Design review of a minibinder against phosphate acyltransferase

The target was a phosphate acyltransferase from Pseudomonadota: MSDELGQQRPERQIRVLVDGHGGDDAPEMVLDALQQVLSPAFASQFLLPLTFGIVGQEDLLRPLLEKRGLTDRVTLVPAADIIGMCDAPALALRRKKNSSIHVGARMVRDGDWDALVSAGNTGALMAVSKFILKTLPGIDRPAIASMIPASNNGRTLMLDAGANSECTSDHLVQFAIMGSCYMQAAEGIEYPRVGLLNIGSEEIKGTDVIKLTSAKLTDSELNYIGNVEGTDLFGNDVDVVVCDGFVGNVALKTMEGTARFLAENMRSELTSGLVAKTGALMARSALKRFKDKVNPGKYNGAPLLGLNGIVVKSHGGADADSFTCAIGVACREVSENLTDRITESVQELMDA

The starting design was a 93-residue minibinder: GSSLSGKTREELEEEIAENKEKLAEVFAQMRKYSRKIKAAEAYYLSTDPEEDEEEDEEALEELEEYIKEFDKYEDEAVEIAIQITKDKIALAL

Modelled complex:
């Protein structure tokens, strides 16, 4: 709407840029997801207008946009280079400075776009985004946050899910603040329960980092509930679980492998004979609802928290439905002003 | 193998204890290679391909090799953690 003195203020909108080249099935998967997010059904989830762009090689992407009739609905942002899924992050930083990830991060830094979503190389996405966007004041390291479904329609956010190999107690406290802010903004939980994950690390008895972190969290205004174990991730007894990136990434992959093991065994038993098949057919609706409740794929879209800009990582193997979920995460972070919330919460903790 | 194969409670508890010990050893290897990656990354970023292209290429190769070793140990950690989880499920049943 117009402001005083006759100048028009820009209407607030959600502007999300997607990496056209990241992911096992890009660019086609990304374009399919863009068609989904342009639908009225997707737009109805948000009160603000949505604008989408795709960043990548113009010669490759322009014909694909034309074929799908997207040229007038999706902005093409040219980028010359592509970071490979297995490129070392340092190589990406030195030799691929005009990659879709670099260009996208600069567009977010400069305020031309509000968020970047990529299914590309995680290490490169984090390293390039940190280099270009920097971290928010009071945040030493960004973290990857992953949402896990839990019992009774609950959700548990885990960070760090692979960005940081070794963490100080200050890093882990900052992760707790960022995770609490995210759960307040995205899930509406006023006072999220915070747990500190401790899996099997044995060096010197109850590592000094974990003990110091626990002491700091106990003295904080956060709702710290103490140490938690991997099984607590699913119990709806904790809302935010904090760990270093080794523990976090192993925990997530273990969850995925365990879920696959259980699903494969259940399928094998339900298809083992006529009686079993008949029972499964009779229970088909219940089995589908169970599958939908525990499907981690619909929680695709891991925020890179702590950056001075919104960046969301999609799983590299994502299909279009999953990548659409990751775009939705970015849209919600923009809508809720997540970076401002984190900045304010870090300042409040420092002042307390 | 299957965690439902009929192992006794005592056999499952022993297997869990052994695998927790092995998991700790694998995490130590991951930390070792994480430190090697940091050092190799810093060295690679300090080379200048215009001054010595061979040194720059060798630095990148070393960095990439350490990343592969880290990934190998991470995969091993996941396999061990999955087995511990299977054994715990068997104990709960």
């Amino acid at each position: 709407m117009s402001d005083e003195l006759g100048q028009q203020r820009p209407e607030r909108q959600i502007r999300v840029l997607v990496d056209g080249h990241g992911g096992d099935d890009a660019p086609e998967m990304v374009l399919d997801a863009l068609q989904q997010v342009l639908s009225p059904a997707f737009a109805s989830q948000f009160l603000l207008p949505l604008t989408f762009g795709i960043v990548g090689q113009e010669d490759l992407l322009r014909p694909l946009l034309e074929k799908r009739g997207l040229t007038d609905r999706v902005t093409l942002v040219p980028a010359a280079d592509i970071i490979g899924m297995c490129d070392a992050p340092a190589l990406a930083l030195r030799r691929k400075k005009n990659s879709s990830i670099h260009v996208g991060a600069r567009m977010v830094r400069d305020g031309d776009w509000d968020a970047l979503v990529s299914a590309g190389n995680t290490g490169a996405l984090m390293a390039v985004s940190k280099f270009i966007l920097k971290t928010l004041p009071g945040i030493d390291r960004p973290a990857i946050a992953s949402m896990i479904p839990a019992s009774n329609n609950g959700r548990t956010l885990m960070l760090d899910a692979g960005a940081n190999s070794e963490c100080t107690s200050d890093h882990l406290v900052q992760f707790a603040i960022m995770g609490s802010c995210y759960m307040q903004a995205a899930e509406g939980i006023e006072y999220p329960r915070v747990g500190l994950l401790n899996i099997g690390s044995e060096e010197i008895k109850g590592t000094d980092v974990i003990k110091l972190t626990s002491a700091k969290l106990t003295d904080s205004e956060l709702n710290y509930i103490g140490n938690v174990e991997g099984t607590d991730l699913f119990g709806n007894d904790v809302d935010v679980v904090v760990c270093d990136g080794f523990v976090g990434n192993v925990a997530l992959k273990t969850m995925e492998g365990t879920a696959r093991f259980l699903a494969e065994n259940m399928r094998s038993e339900l298809t083992s004979g006529l009686v079993a098949k008949t029972g499964a057919l009779m229970a088909r609706s219940a089995l589908k609802r169970f599958k939908d409740k525990v499907n981690p794929g619909k929680y695709n879209g891991a925020p890179l928290l702590g950056l001075n800009g919104i960046v969301v990582k999609s799983h590299g193997g994502a299909d279009a439905d999953s990548f659409t979920c990751a775009i939705g995460v970015a849209c919600r972070e923009v809508s809720e002003n997540l970076t401002d919330r984190i900045t304010e919460s870090v300042q409040e903790l420092m002042d307390a | 193998g299957s965690s439902l194969s009929g192992k006794t409670r005592e056999e499952l508890e022993e297997e869990i204890a052994e695998n927790k010990e092995k998991l700790a050893e694998v995490f130590a290897q991951m930390r070792k290679y994480s430190r090697k990656i940091k050092a190799a990354e810093a060295y690679y970023l300090s080379t200048d391909p215009e001054e010595d292209e061979e040194e720059d290429e060798e630095a990148l190769e070393e960095l990439e090799e350490y990343i592969k070793e880290f990934d190998k140990y991470e995969d091993e950690a996941v396999e061990i953690a999955i087995q511990i989880t299977k054994d715990k499920i068997a104990l709960a049943l």

The binder laid two helices across the target. In the middle, its Phe27, Met30 and Phe70 gathered around target Phe246. At one end, its Tyr44, Leu45, Asp56 and Leu60 met the target stretch from Ala90 to Arg95. At the other, its second helix followed a target helix from Asn249 to Phe261. All structures and binding effects here were computed, and only experiments could confirm them.

1. The mutant with F27H, E41A and I82T showed a large decrease in predicted affinity. Binder Phe27 had rested against target Phe246 and Val250, Glu41 against Ala90, and Ile82 against Thr254 and Gly257. The mutant could not be placed reliably, so its contacts were unknown. Making two hydrophobic contact residues more polar may have been costly.

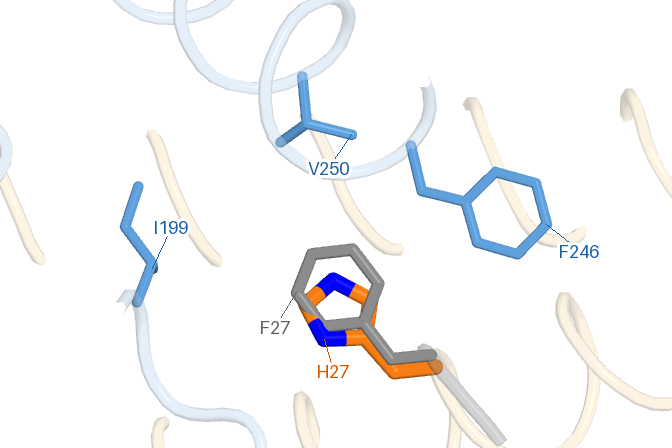
F27H, overlaid on the earlier design's pose near target Ile199, Phe246 and Val250, with the old side chain gray, the new one orange and target residues blue. Only one of the repeated predictions is pictured each time, with dashes for its possible hydrogen bonds; the text counts only contacts that most of the models share.

2. I82V with I89L left predicted affinity about the same. The smaller Val82 kept target Thr254 but lost Gly257, while position 89 traded a glancing contact with Thr258 for one with Leu262. Binder Phe27 also slipped off Phe246. The starting design remained the running best.

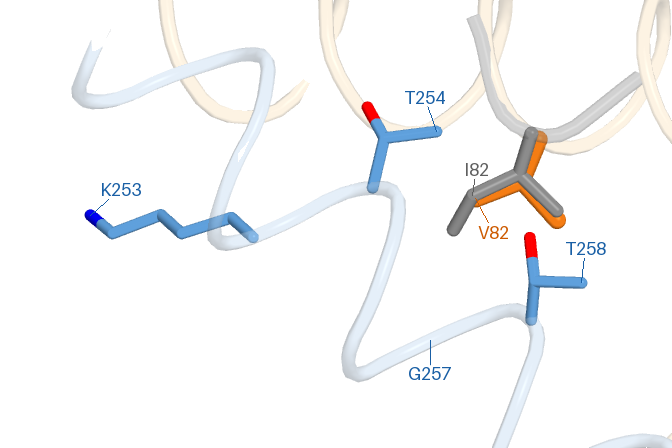
I82V near target Thr254 and Gly257.

3. The calculation disfavored Y44E, L63R and F70Y together. Glu44 kept the backbone hydrogen bond to target Arg94 but lost the ring's packing against Ala90 and Arg94. Arg63 only grazed Ala88, which Leu63 had covered, while Tyr70 stayed on Phe246. Binder Leu45 and Thr47 also lost Arg94, and Ile67 lost Ala88, suggesting that charged replacements loosened this end.

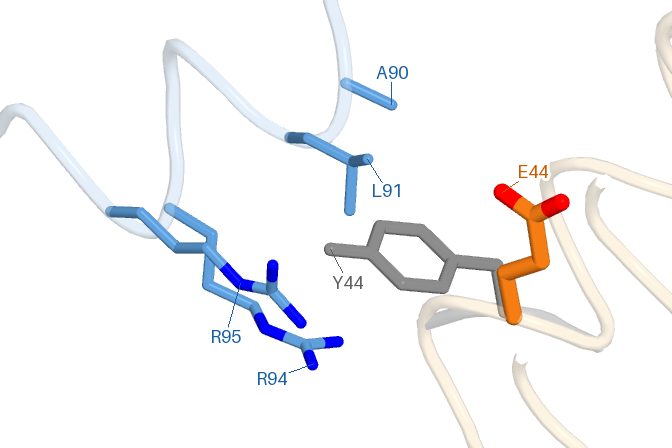
Y44E beside target Ala90, Leu91, Arg94 and Arg95.

4. R31H and I67L made no clear difference to predicted affinity. His31 lay against target Phe246, as arginine had, and added a hydrogen bond to Glu166. Leu67 preserved the contact with Ala88. The added bond brought no evident benefit, and neither edit was kept.

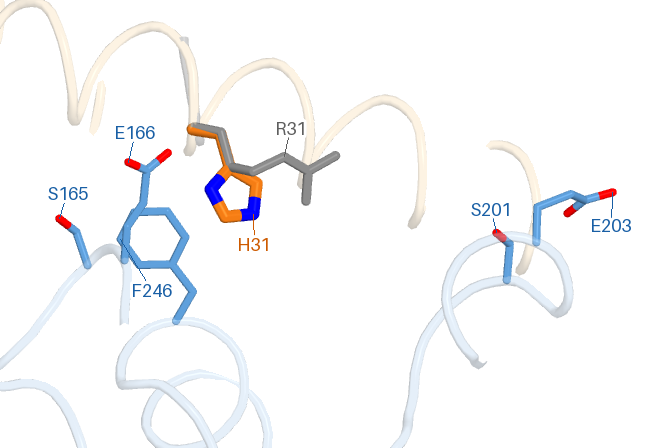
R31H near target Glu166 and Phe246.

5. With L60F and A81G, predicted affinity decreased. Phe60 still met target Leu91, but Gly81, lacking alanine's methyl group, hardly reached Thr254. Binder Ile67 lost Ala88, and the easing of a like-charge approach between binder Lys38 and target Arg141 did not compensate. Glycine may also have destabilized the helix.

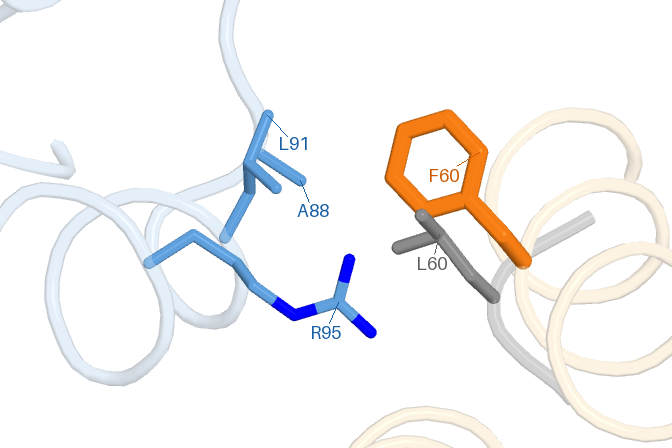
L60F near target Ala88, Leu91 and Arg95.

6. Y44F paired with F70Y was disfavored by the calculation. Both rings kept their partners, target Ala90 and Arg94 for Phe44 and Phe246 for Tyr70. Binder Pro49 gained Arg94 while Ile67 lost Ala88, which explained little. F70Y had now appeared in two disfavored mutants, hinting that a hydroxyl fitted poorly there, though it was never tested alone.

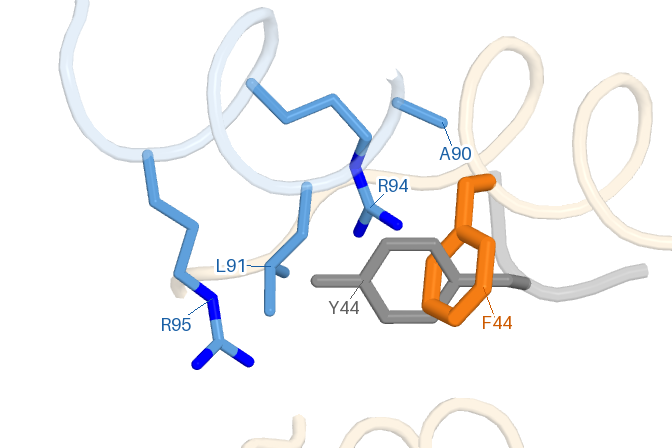
Y44F beside target Ala90, Leu91, Arg94 and Arg95.

7. L45M and E64Y increased predicted affinity, and this mutant became the running best. Met45 retained leucine's contacts with target Ala90 and Arg94. Glu64 had had no lasting partner, whereas Tyr64 leaned on Ala88 and hydrogen-bonded to its backbone. That new attachment to a target loop was a plausible source of the gain, although the edits were not separated.

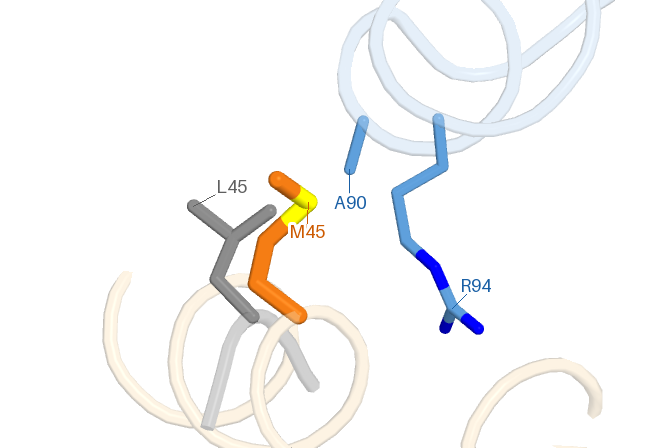
L45M next to target Ala90 and Arg94.

8. The calculation favored R31Y, A81D and T85N, and all three were carried forward. In the running best, Arg31 had formed a salt bridge with target Asp244. Tyr31 replaced it with a hydrogen bond and spread its ring against Glu166, Asp244 and Phe246. Asp81 and Asn85 added hydrogen bonds to target Thr254 and Thr258, respectively, while keeping their packing, and binder Ile89 gained Leu262. Short polar side chains appeared to suit these threonine hydroxyls.

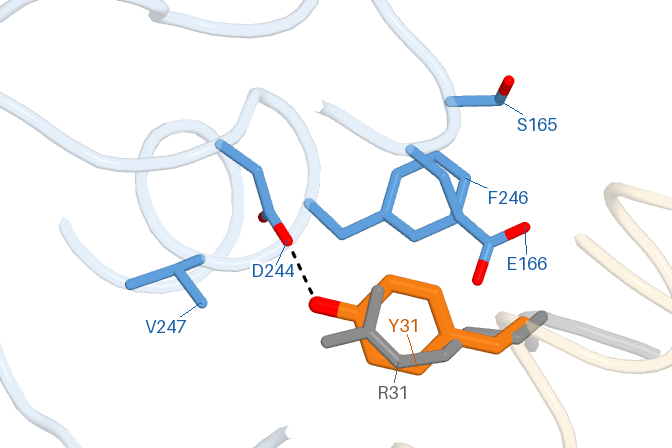
R31Y among target Glu166, Asp244 and Phe246.

9. For A24S with I82V, predicted affinity held roughly steady. Ala24 had sat against target Ser201 and Ile204, which Ser24 only brushed. Val82 kept both Thr254 and Gly257, again suggesting that valine sufficed there. The running best stood.

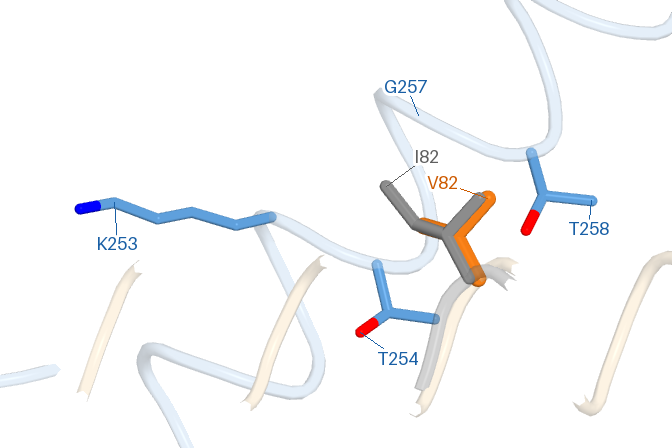
I82V facing target Lys253, Thr254, Gly257 and Thr258.

10. E54Q and E57K were neither favored nor disfavored by the calculation. Both positions on the binder's second helix lacked stable target contacts before and after, probably explaining why their charge mattered little.

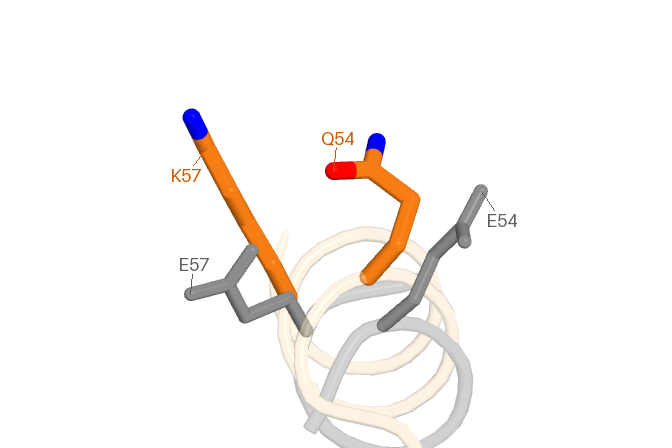
E57K and E54Q, with no target residue close enough to draw.

11. Predicted affinity was essentially unchanged by L4F and E50D. Neither binder loop position engaged the target consistently, before or after. Binder Leu63 picked up a contact with target Ala88, but the mutant was not kept.

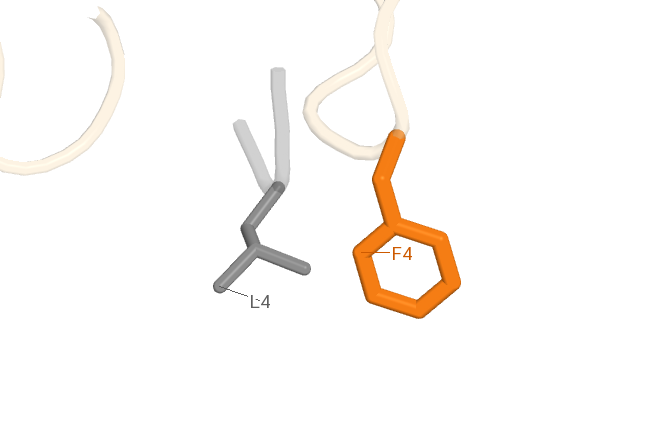
L4F, with no target residue close enough to draw.

12. V26A with Y43K had no appreciable effect on predicted affinity. Although both lay in the binder's first helix beside interface residues, neither the old nor the new side chains held on to the target.

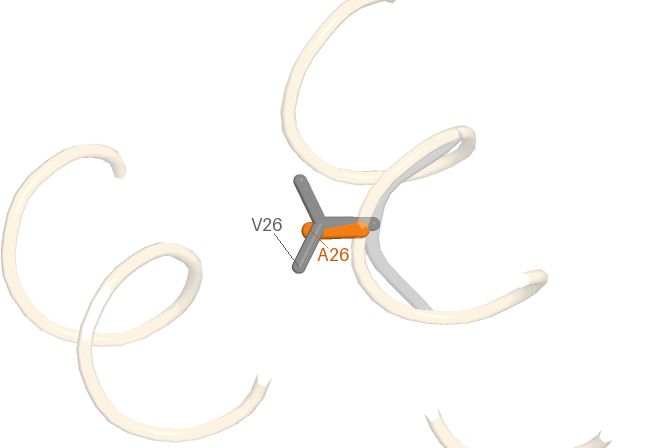
V26A, with no target residue close enough to draw.

13. Combining F27Y, M30L and Y31F decreased predicted affinity. Tyr27 kept target Val247 and Val250 but lost Phe246, which Leu30 only skimmed. Phe31 stayed against Glu166 and Phe246 but, without a hydroxyl, lost its hydrogen bond and packing with Asp244. Binder Arg35 gained some packing with Glu166, apparently too little to offset the weakened cluster around Phe246.

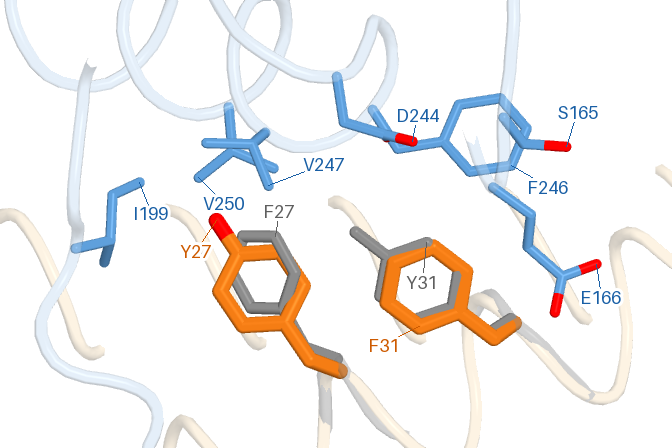
Y31F and F27Y around target Asp244, Phe246, Val247 and Val250.

14. R35K and E74A were strongly disfavored by the calculation. Lys35 kept arginine's charge but not its salt bridge to target Glu166. Ala74 gave up glutamate's hydrogen bond to Asn249 and salt bridge to Lys253, leaving only a faint contact with Val250. These polar links probably anchored the two helices, though their separate contributions were unresolved.

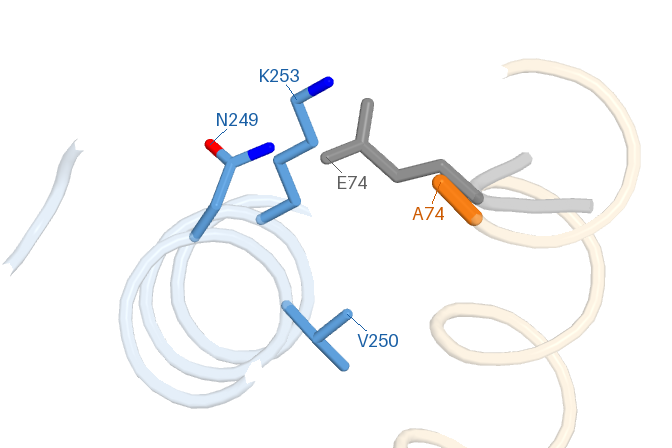
E74A opposite target Asn249, Val250 and Lys253.

15. Predicted affinity increased with L4F and S34G, giving a new running best. Phe4 reached target Phe261, which leucine had not. Gly34 lost serine's hydrogen bond to Ser165 and most of its contact with Phe246, while binder Phe27 gained Ile199. L4F had found no partner in mutant 11, so removing the serine side chain may have let the binder settle differently.

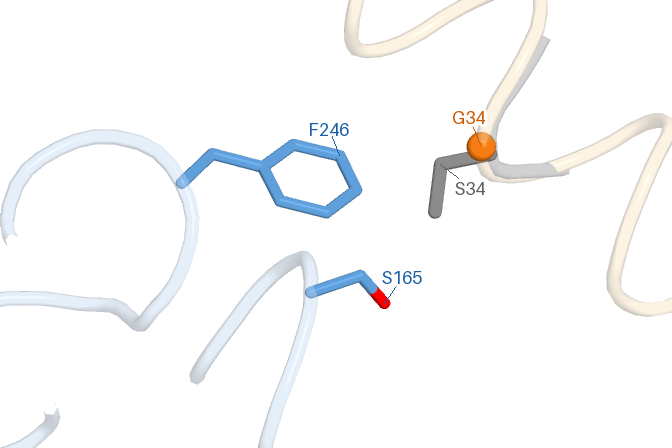
S34G beside target Ser165 and Phe246.

16. The mutant carrying L60Y and N85L was disfavored by the calculation. Tyr60 kept target Leu91 and reached Ala88, but binder Tyr64 lost both its packing and its hydrogen bond there, perhaps crowded out. Leu85 touched Thr258 without asparagine's hydrogen bond, and binder Lys88 lost a salt bridge to target Glu229.

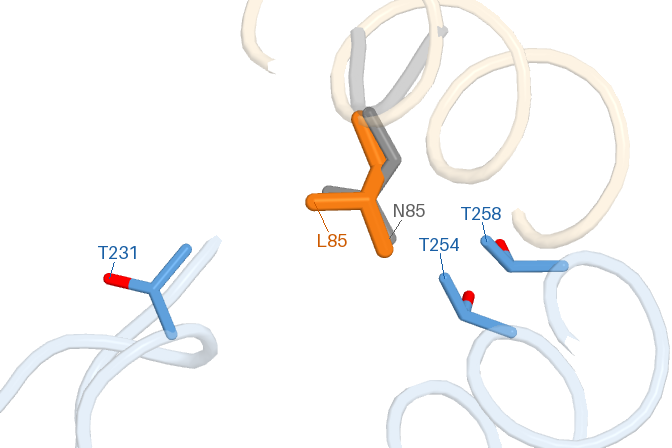
N85L near target Thr231, Thr254 and Thr258.

Mutant 15 was the best overall, carrying L4F, R31Y, S34G, L45M, E64Y, A81D and T85N. Its interface was modelled with confidence, and its predicted affinity was far above that of the start.

The final sequence was: GSSFSGKTREELEEEIAENKEKLAEVFAQMYKYGRKIKAAEAYYMSTDPEEDEEEDEEALEELYEYIKEFDKYEDEAVEIDIQINKDKIALAL

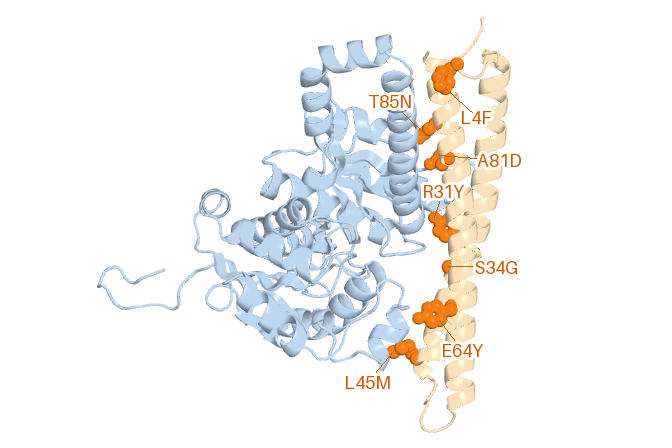
The final complex, with the target pale blue, the binder pale orange and side chains that differ from the start as orange spheres.

For this target, the predictions favored a hydrophobic center of binder Phe27, Met30 and Phe70 around target Phe246, with Tyr31 also bonding to Asp244. They favored complementary charges beside it: binder Arg35 for Glu166, and Glu74 for Lys253 and Asn249. At one end, binder Tyr44, Met45 and Leu60 covered target Ala90, Leu91 and Arg94, Asp56 paired with Arg94 and Arg95, and Tyr64 held the Ala88 backbone. At the other, the preferred pattern was short hydrogen-bonding residues at binder 81 and 85 for target Thr254 and Thr258, with isoleucine or valine at 82. Phe4 on target Phe261 was favored in combination with Gly34.

Because edits came in groups, the cautions applied to combinations. Disfavored mutants included those with more polar rings at binder 27 or 70, replacements for Tyr44, aromatics at 60, glycine at 81, or lost polar links at 31, 35, 74 and 85. Edits that stayed clear of the target left predicted affinity about where it was.